The target was DNA polymerase III subunit chi from Neisseriales, with this sequence: MTQIDFYHHVADPAGFACRLAATVIRHGERLTVLLADEAALAGFDTRLWSFPPQGFVPHVRLDDPLAAETPVLLTTALPATPVTGVLLNLSLGEPANFTAYPRILEIVGEDDAQLARARDVARAYKRAGLDTTYHDMAGR

The starting binder was this nanobody: QLQLVESGGGLVQAGGSLRLSCTASGSADYMGWFRQGPGKEREFVAYIRVGGGSTYYADSVKGRFTISRDNAKNTLYLQMNSLKSEDTAVYYCAAVQKARDYITVWGKGTRVTVSS

The two are predicted to dock like this:
Amino acid sequence: MTQIDFYHHVADPAGFACRLAATVIRHGERLTVLLADEAALAGFDTRLWSFPPQGFVPHVRLDDPLAAETPVLLTTALPATPVTGVLLNLSLGEPANFTAYPRILEIVGEDDAQLARARDVARAYKRAGLDTTYHDMAGR
Amino acid sequence: QLQLVESGGGLVQAGGSLRLSCTASGSADYMGWFRQGPGKEREFVAYIRVGGGSTYYADSVKGRFTISRDNAKNTLYLQMNSLKSEDTAVYYCAAVQKARDYITVWGKGTRVTVSS
Repeated sequence: MTQIDFYHHVADPAGFACRLAATVIRHGERLTVLLADEAALAGFDTRLWSFPPQGFVPHVRLDDPLAAETPVLLTTALPATPVTGVLLNLSLGEPANFTAYPRILEIVGEDDAQLARARDVARAYKRAGLDTTYHDMAGR
Repeated sequence: QLQLVESGGGLVQAGGSLRLSCTASGSADYMGWFRQGPGKEREFVAYIRVGGGSTYYADSVKGRFTISRDNAKNTLYLQMNSLKSEDTAVYYCAAVQKARDYITVWGKGTRVTVSS
């Protein structure tokens, strides 16, 4: 059954997403990151090479020939069958076919648009009957 | 504990070539090159998956730089051709070991200056 982890009150969602990616692979798991569009993917790709400041997080696009050998995969469109057990959702809504993933990570920033998006996504997960855990990141 | 020592940096004219080396005291799962230019953030250059030999390059260096590894010598190379002034930076070797919880180890860097 898919587990949903919401990280809310996040001051810097992009930086936090990079730290989550580093943490997921440090725990021995592989990660797919779903971005809203190609511009967002390019921005995240660039930032993940330099953040966290002391990190080297190997990553490629999901459609790259190196994907099977790479712990973090970036995409704007999810494959029909999950290729990783953990999904980080940085898109504008709930992921397509989200019940196929064992675990989904959601980040909620502090502005009104992000809060509204988070409520809509959480409602979709609730309608699917999924367990949701909230992590308060205030002051972090 | 894994140690990385870079060498091969220097002064080179635009259009020239230079080869960087990074000798590792042990094995790693991923090794790569990063660089930091004056007043800039560190940026990715290239990495190689040790064992499989798969390579990946930043767009800014693709076609000009080649990353490779001599497994017998535990040495990572970066062949830099068609150098531009924008390639001026301190170049750092980095390595990641799965058995060490993916902790990143960095070399001290080697300076490359490309004169126009």

None of these binders was made or tested, so every structure and every effect on binding is a prediction.

The first mutant carried T55->L, in the binder's CDR2, with residues numbered sequentially along each chain. The threonine only grazed L66 of the target. Predicted affinity stayed about the same, and the starting design remained the best so far. Leucine made equally faint contact with L66, which suggested that its extra hydrophobic surface found little to rest against.

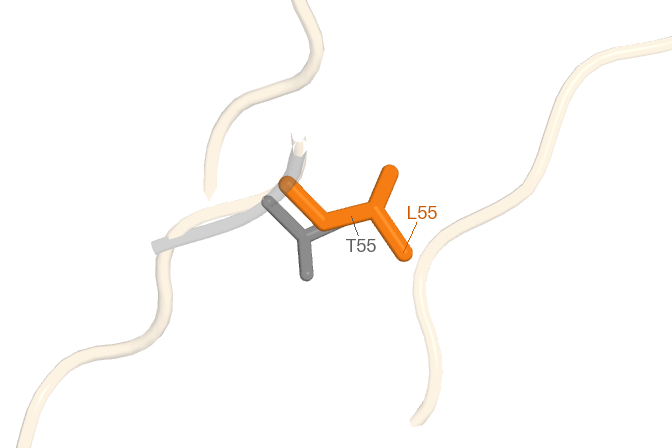
The T55->L edit, with the old side chain in gray and the new one in orange; target residues, blue in the close-ups, are too distant to be drawn here. In every panel, a dashed line is a polar contact in that particular model; the discussion ignores those that don't recur across predictions.

Next came A94->L, at the base of CDR3, where the alanine's methyl group lay against F56 in a loop of the target. The predicted effect was negative. The mutant could not be placed on the target with confidence, so there were no new contacts to inspect. A plausible reading was that the space beside F56 suited a methyl group and could not hold a leucine.

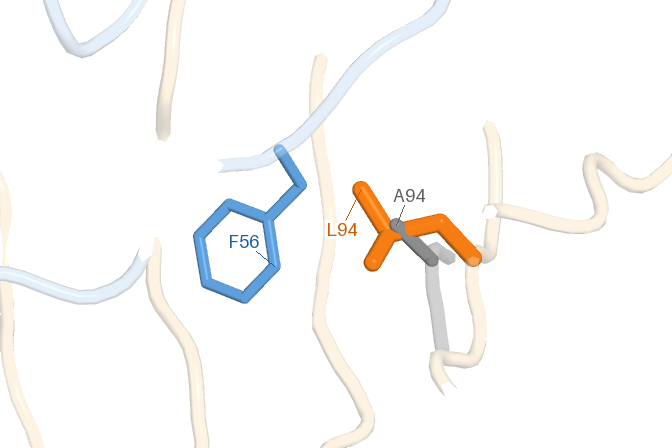
The A94->L edit beside target F56.

At the same position, A94->Q exchanged the alanine next to target F56 for a longer, polar side chain. Predicted affinity decreased sharply, and alanine stayed. Again no reliable bound arrangement emerged. Both replacements added bulk, and glutamine may have paid a further price for bringing an amide into a hydrophobic spot with no hydrogen-bond partner.

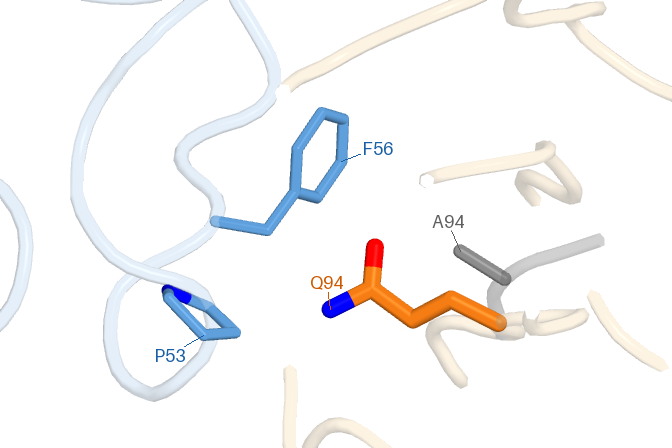
The A94->Q edit, with target P53 and F56.

Further along CDR3, K98->Y replaced a lysine that had no lasting contact with the target. Predicted affinity increased, and this mutant became the best design so far. The tyrosine rested against target G28. A glycine leaves the backbone open to a flat ring, but this modest contact was thin evidence for why the design improved.

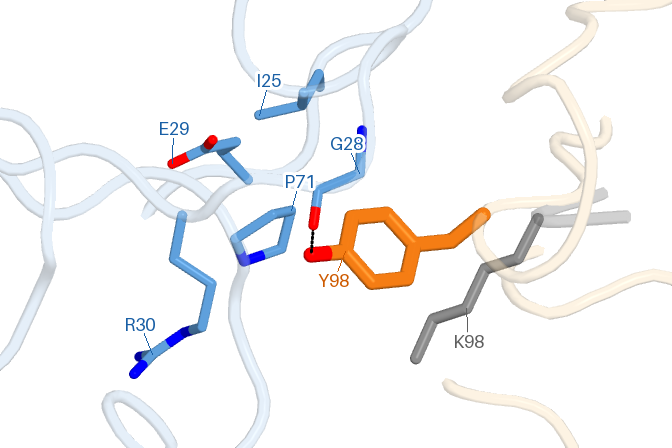
The K98->Y edit among target I25, G28, E29, R30 and P71.

With Y98 carried forward, T55->Y put an aromatic ring in place of the threonine that brushed target L66. This edit had a negative predicted effect and was dropped. Tyrosine also did no more than brush L66, so the contacts did not explain the loss, or why leucine had been tolerated here when tyrosine was not.

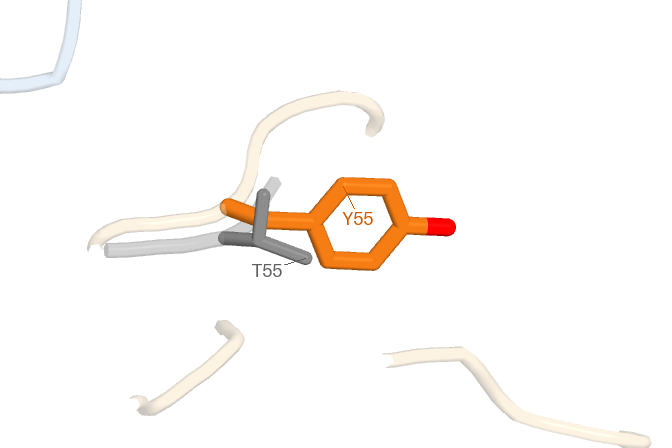
The T55->Y edit, with no target residue near enough to be drawn.

The edit G32->F fell just after CDR1, on a glycine that made only glancing contact with target F56. The predicted effect was strongly negative, and glycine was retained. No dependable model of the complex was obtained. The likely reason was crowding: a glycine can serve an interface simply by leaving room, and a phenyl ring here may have taken the space that F56 needed.

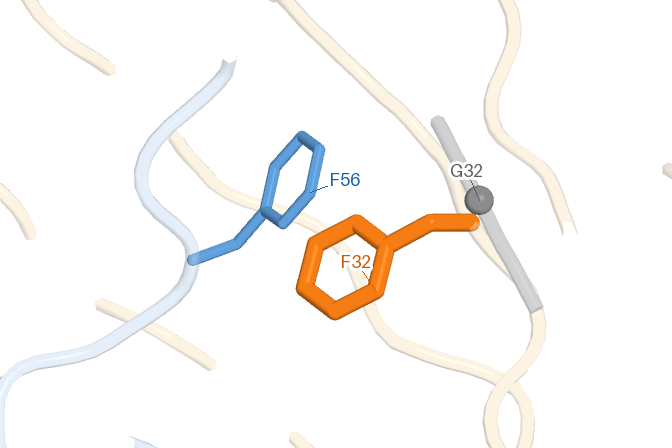
The G32->F edit next to target F56.

Back in CDR3, Y98->I swapped the tyrosine lying against target G28 for a branched aliphatic residue. There was no appreciable change in predicted affinity, so the best design so far kept its tyrosine. Isoleucine made no persistent contact with the target. Since the G28 contact could be lost without evident cost, it was probably not the main reason that tyrosine had ranked above lysine.

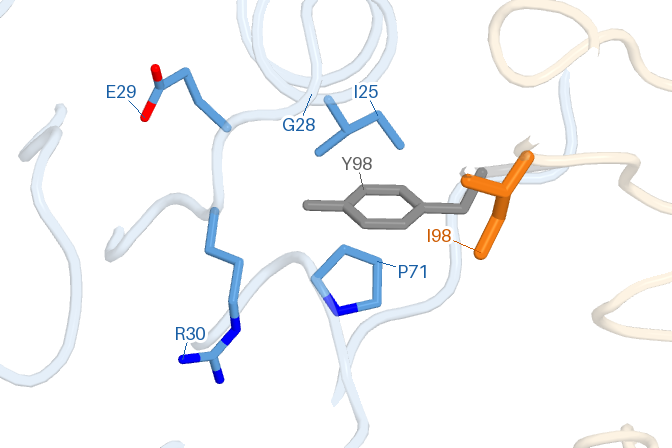
The Y98->I edit, shown with target I25, G28, E29, R30 and P71.

In the same loop, Y102->F removed a single hydroxyl group. The tyrosine leaned on I25 and R26 in a target helix and hydrogen-bonded to the backbone of target F56. The predicted effect was neutral, and the edit was not adopted. Phenylalanine gave up the hydrogen bond but still lay against I25 and R26, suggesting that the ring did most of the work at this position.

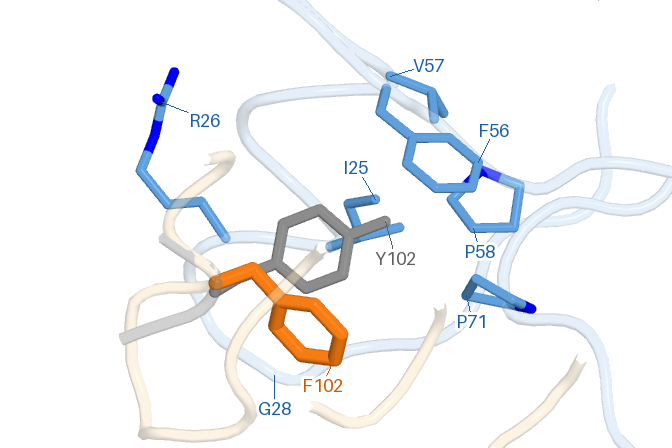
The Y102->F edit, with nearby target residues including I25, R26 and F56.

The next mutant, R49->I, altered a CDR2 arginine that both lay against target E69 and formed a salt bridge with it. The predicted effect was positive, and I49 joined Y98 in the best design so far. Isoleucine kept the packing against E69 without the charge pairing. A salt bridge can be worth little once both charges have shed water and a long side chain has been immobilized, so the more rigid isoleucine may have supplied the contact at lower cost.

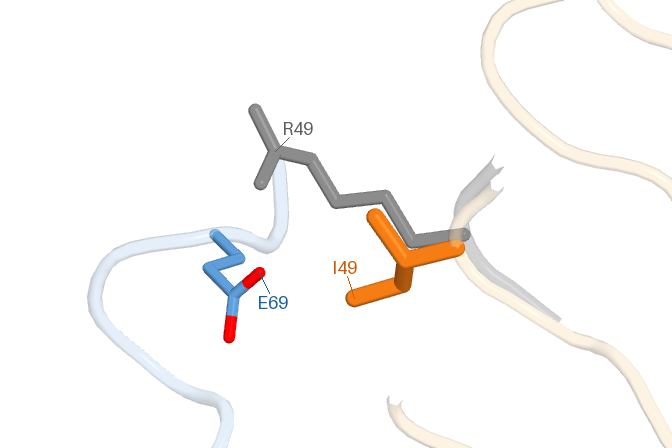
The R49->I edit alongside target E69.

Nearby in CDR2, G52->S added a small polar side chain where glycine had made no consistent contact with the target. Predicted affinity increased, making this mutant, with I49, S52 and Y98, the best design so far. The serine formed a hydrogen bond to target E69. A hydroxyl is a good donor to a carboxylate, and the new bond probably accounted for the gain, although replacing a glycine may also have steadied the loop.

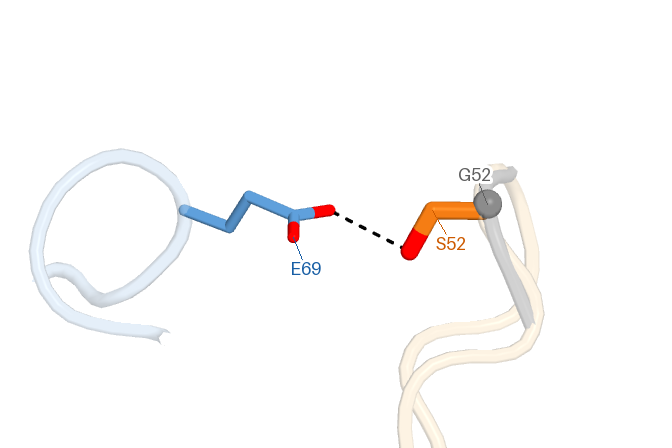
The G52->S edit and target E69.

On that background, Y98->R put a positive charge back at position 98, where the tyrosine by now only skimmed target I25 and P71. Predicted affinity was essentially unchanged, and tyrosine stayed. Arginine found no regular partner, while binder T104 gained a hydrogen bond to the backbone of target F56. Aromatic, aliphatic and charged residues had now fared alike here, and the contacts left lysine's lower ranking unexplained.

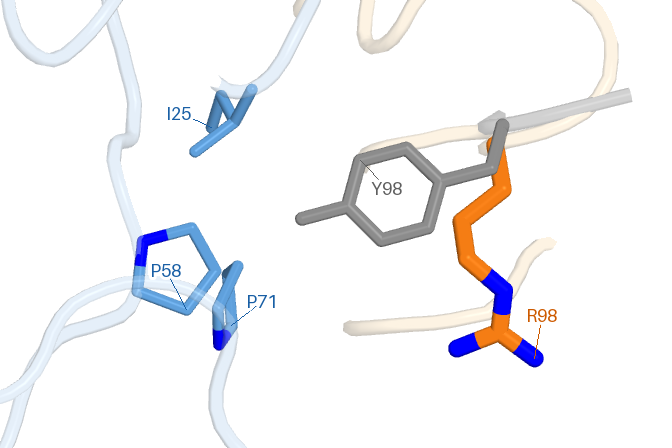
The Y98->R edit near target I25, P58 and P71.

In CDR1, Y30->D replaced a tyrosine that nestled against target F56, P58 and P71 and hydrogen-bonded to the backbone of target E69. The result was a large decrease in predicted affinity, and the edit was set aside. Aspartate retained only the F56 contact. Elsewhere, binder R42 lost its hydrogen bonds to the backbone of target W49 and G55, and binder W106 lost its bond to the backbone of target Q54 while gaining contact with G55. A short, charged side chain probably could not cover the two prolines as the ring had, and the disturbance appeared to spread across the interface.

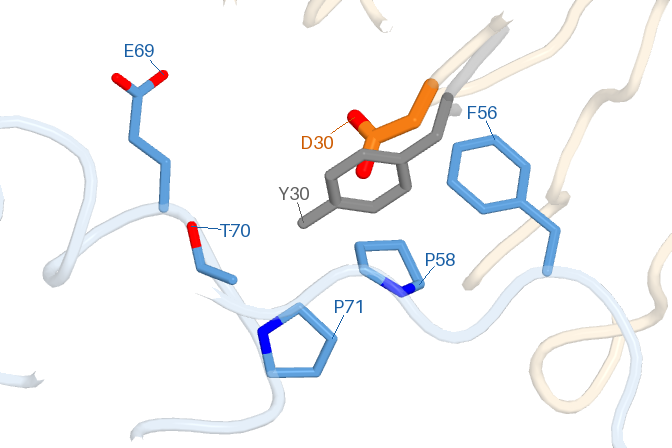
The Y30->D edit among target F56, P58, E69, T70 and P71.

Returning to CDR2, I49->S shortened the side chain that sat against target E69. Predicted affinity decreased relative to the best design so far, which kept its isoleucine. Serine hardly reached E69. A hydroxyl had found that glutamate from position 52, but from position 49 the same side chain seemed too short to replace the lost packing.

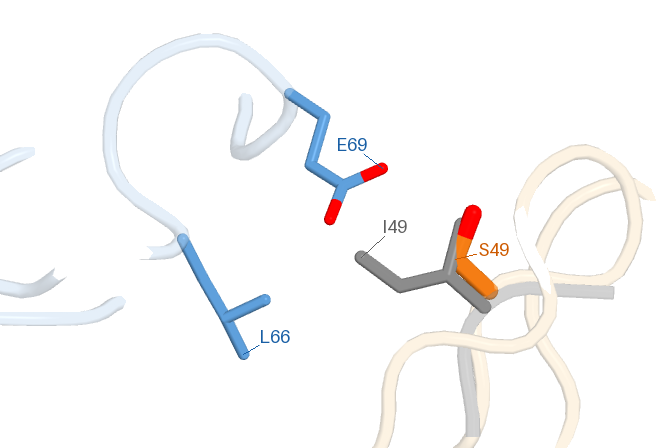
The I49->S edit, with target L66 and E69.

Another mutant, I49->H, put an imidazole ring in place of the same isoleucine beside target E69. Its predicted effect was negative, so isoleucine again remained. Histidine made only marginal contact with E69, despite being larger than serine. With arginine, serine and histidine all ranking below isoleucine, the position appeared to prefer a compact, nonpolar shape to a polar partner for the glutamate.

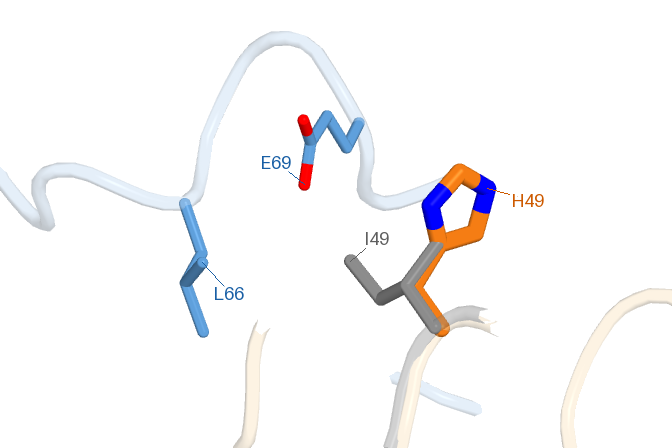
The I49->H edit near target L66 and E69.

Toward the end of CDR3, T104->L enlarged a threonine that rested on target F56. Predicted affinity held roughly level, and the edit was not carried forward. Leucine touched target G55 as well as F56. However, binder R42 lost its hydrogen bonds to the backbone of target W49 and G55, and binder Y102 lost its packing against target I25. The local gain and those losses may have cancelled out.

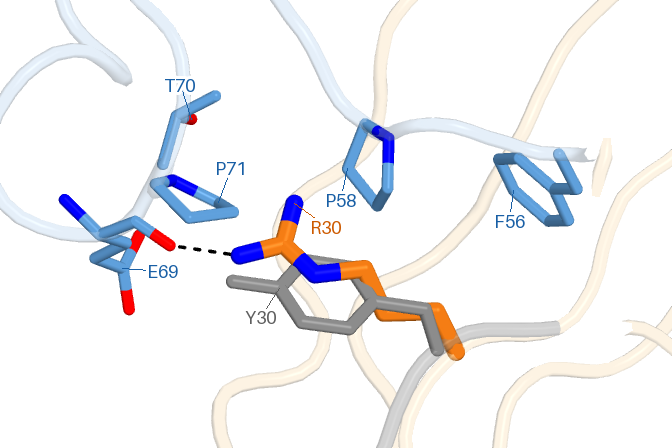
The Y30->R edit, with target F56, P58, E69, T70 and P71.

That threonine edit followed one other mutant of the same best design, Y30->R, which changed the tyrosine that covered target F56, P58 and P71 and bonded to the E69 backbone. Predicted affinity decreased steeply, and tyrosine was kept. Arginine preserved the hydrogen bond and the contacts with F56 and P58, but lost P71, while binder R42 lost its bond to the backbone of target G55. Together with the aspartate result, this suggested that the largely nonpolar patch needed an uncharged ring, and that reaching most of the same residues was not enough.

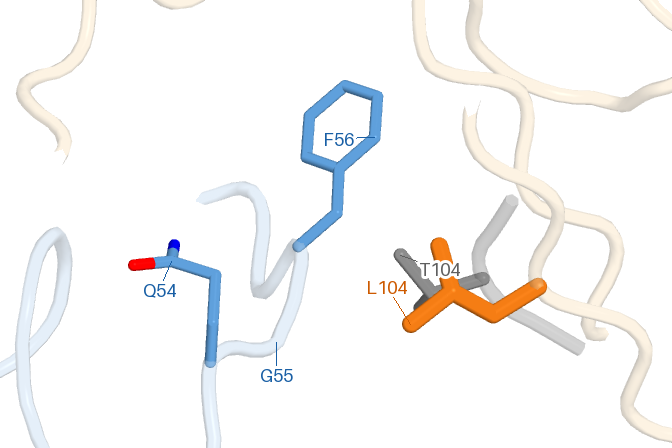
The T104->L edit beside target Q54, G55 and F56.

In CDR2, S54->I replaced a serine that, in the best design so far, hydrogen-bonded to target E69. The predicted effect was strongly negative, and serine stayed. Isoleucine settled against target L66 instead and had no side-chain donor to offer E69. The hydrophobic contact apparently did not repay the lost bond, and a bulky, branched residue may also have fitted poorly in this turn.

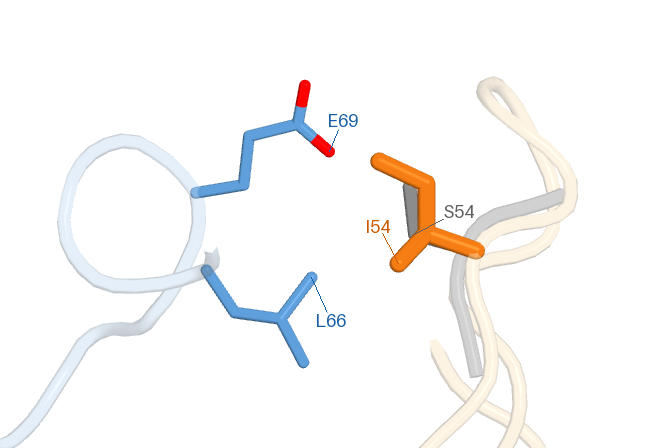
The S54->I edit, with target L66 and E69.

The best design overall combined R49->I, G52->S and K98->Y. Its predicted affinity was far higher than that of the starting nanobody, and its interface was modelled with confidence.

Its sequence was: QLQLVESGGGLVQAGGSLRLSCTASGSADYMGWFRQGPGKEREFVAYIIVGSGSTYYADSVKGRFTISRDNAKNTLYLQMNSLKSEDTAVYYCAAVQYARDYITVWGKGTRVTVSS

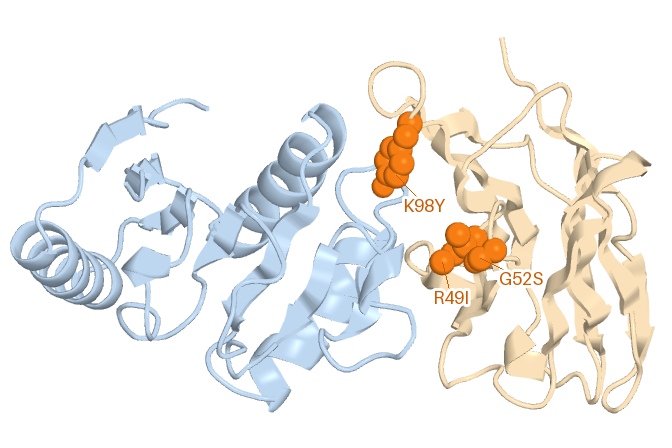
The whole final complex, with the target in pale blue, the binder in pale orange and the side chains that differ from the start as orange spheres.

So what did this target want from a binder? The predictions favored a close, largely aromatic fit around target F56 and W49. Binder F34 and Y47 touched both, F44 and Y56 added contact with W49, and R42 and W106 bonded to the neighboring target backbone, although none of these was edited. Among the edited positions near target F56, the predictions favored tyrosine at 30, where it also covered target P58 and P71, and very small residues at 32 and 94. At 102, either tyrosine or phenylalanine served against target I25 and R26.

Around target E69, they favored a division of labor, with isoleucine at binder position 49 for packing and serines at 52 and 54 for hydrogen bonds. Position 98 accepted varied side chains, though lysine ranked below tyrosine, and leucine brought no benefit at 55 or 104. The things to avoid, by these predictions, were bulk at 32 or 94, charge at 30, a polar residue at 49, tyrosine at 55, and trading the hydroxyl at 54 for a bulky hydrophobic group.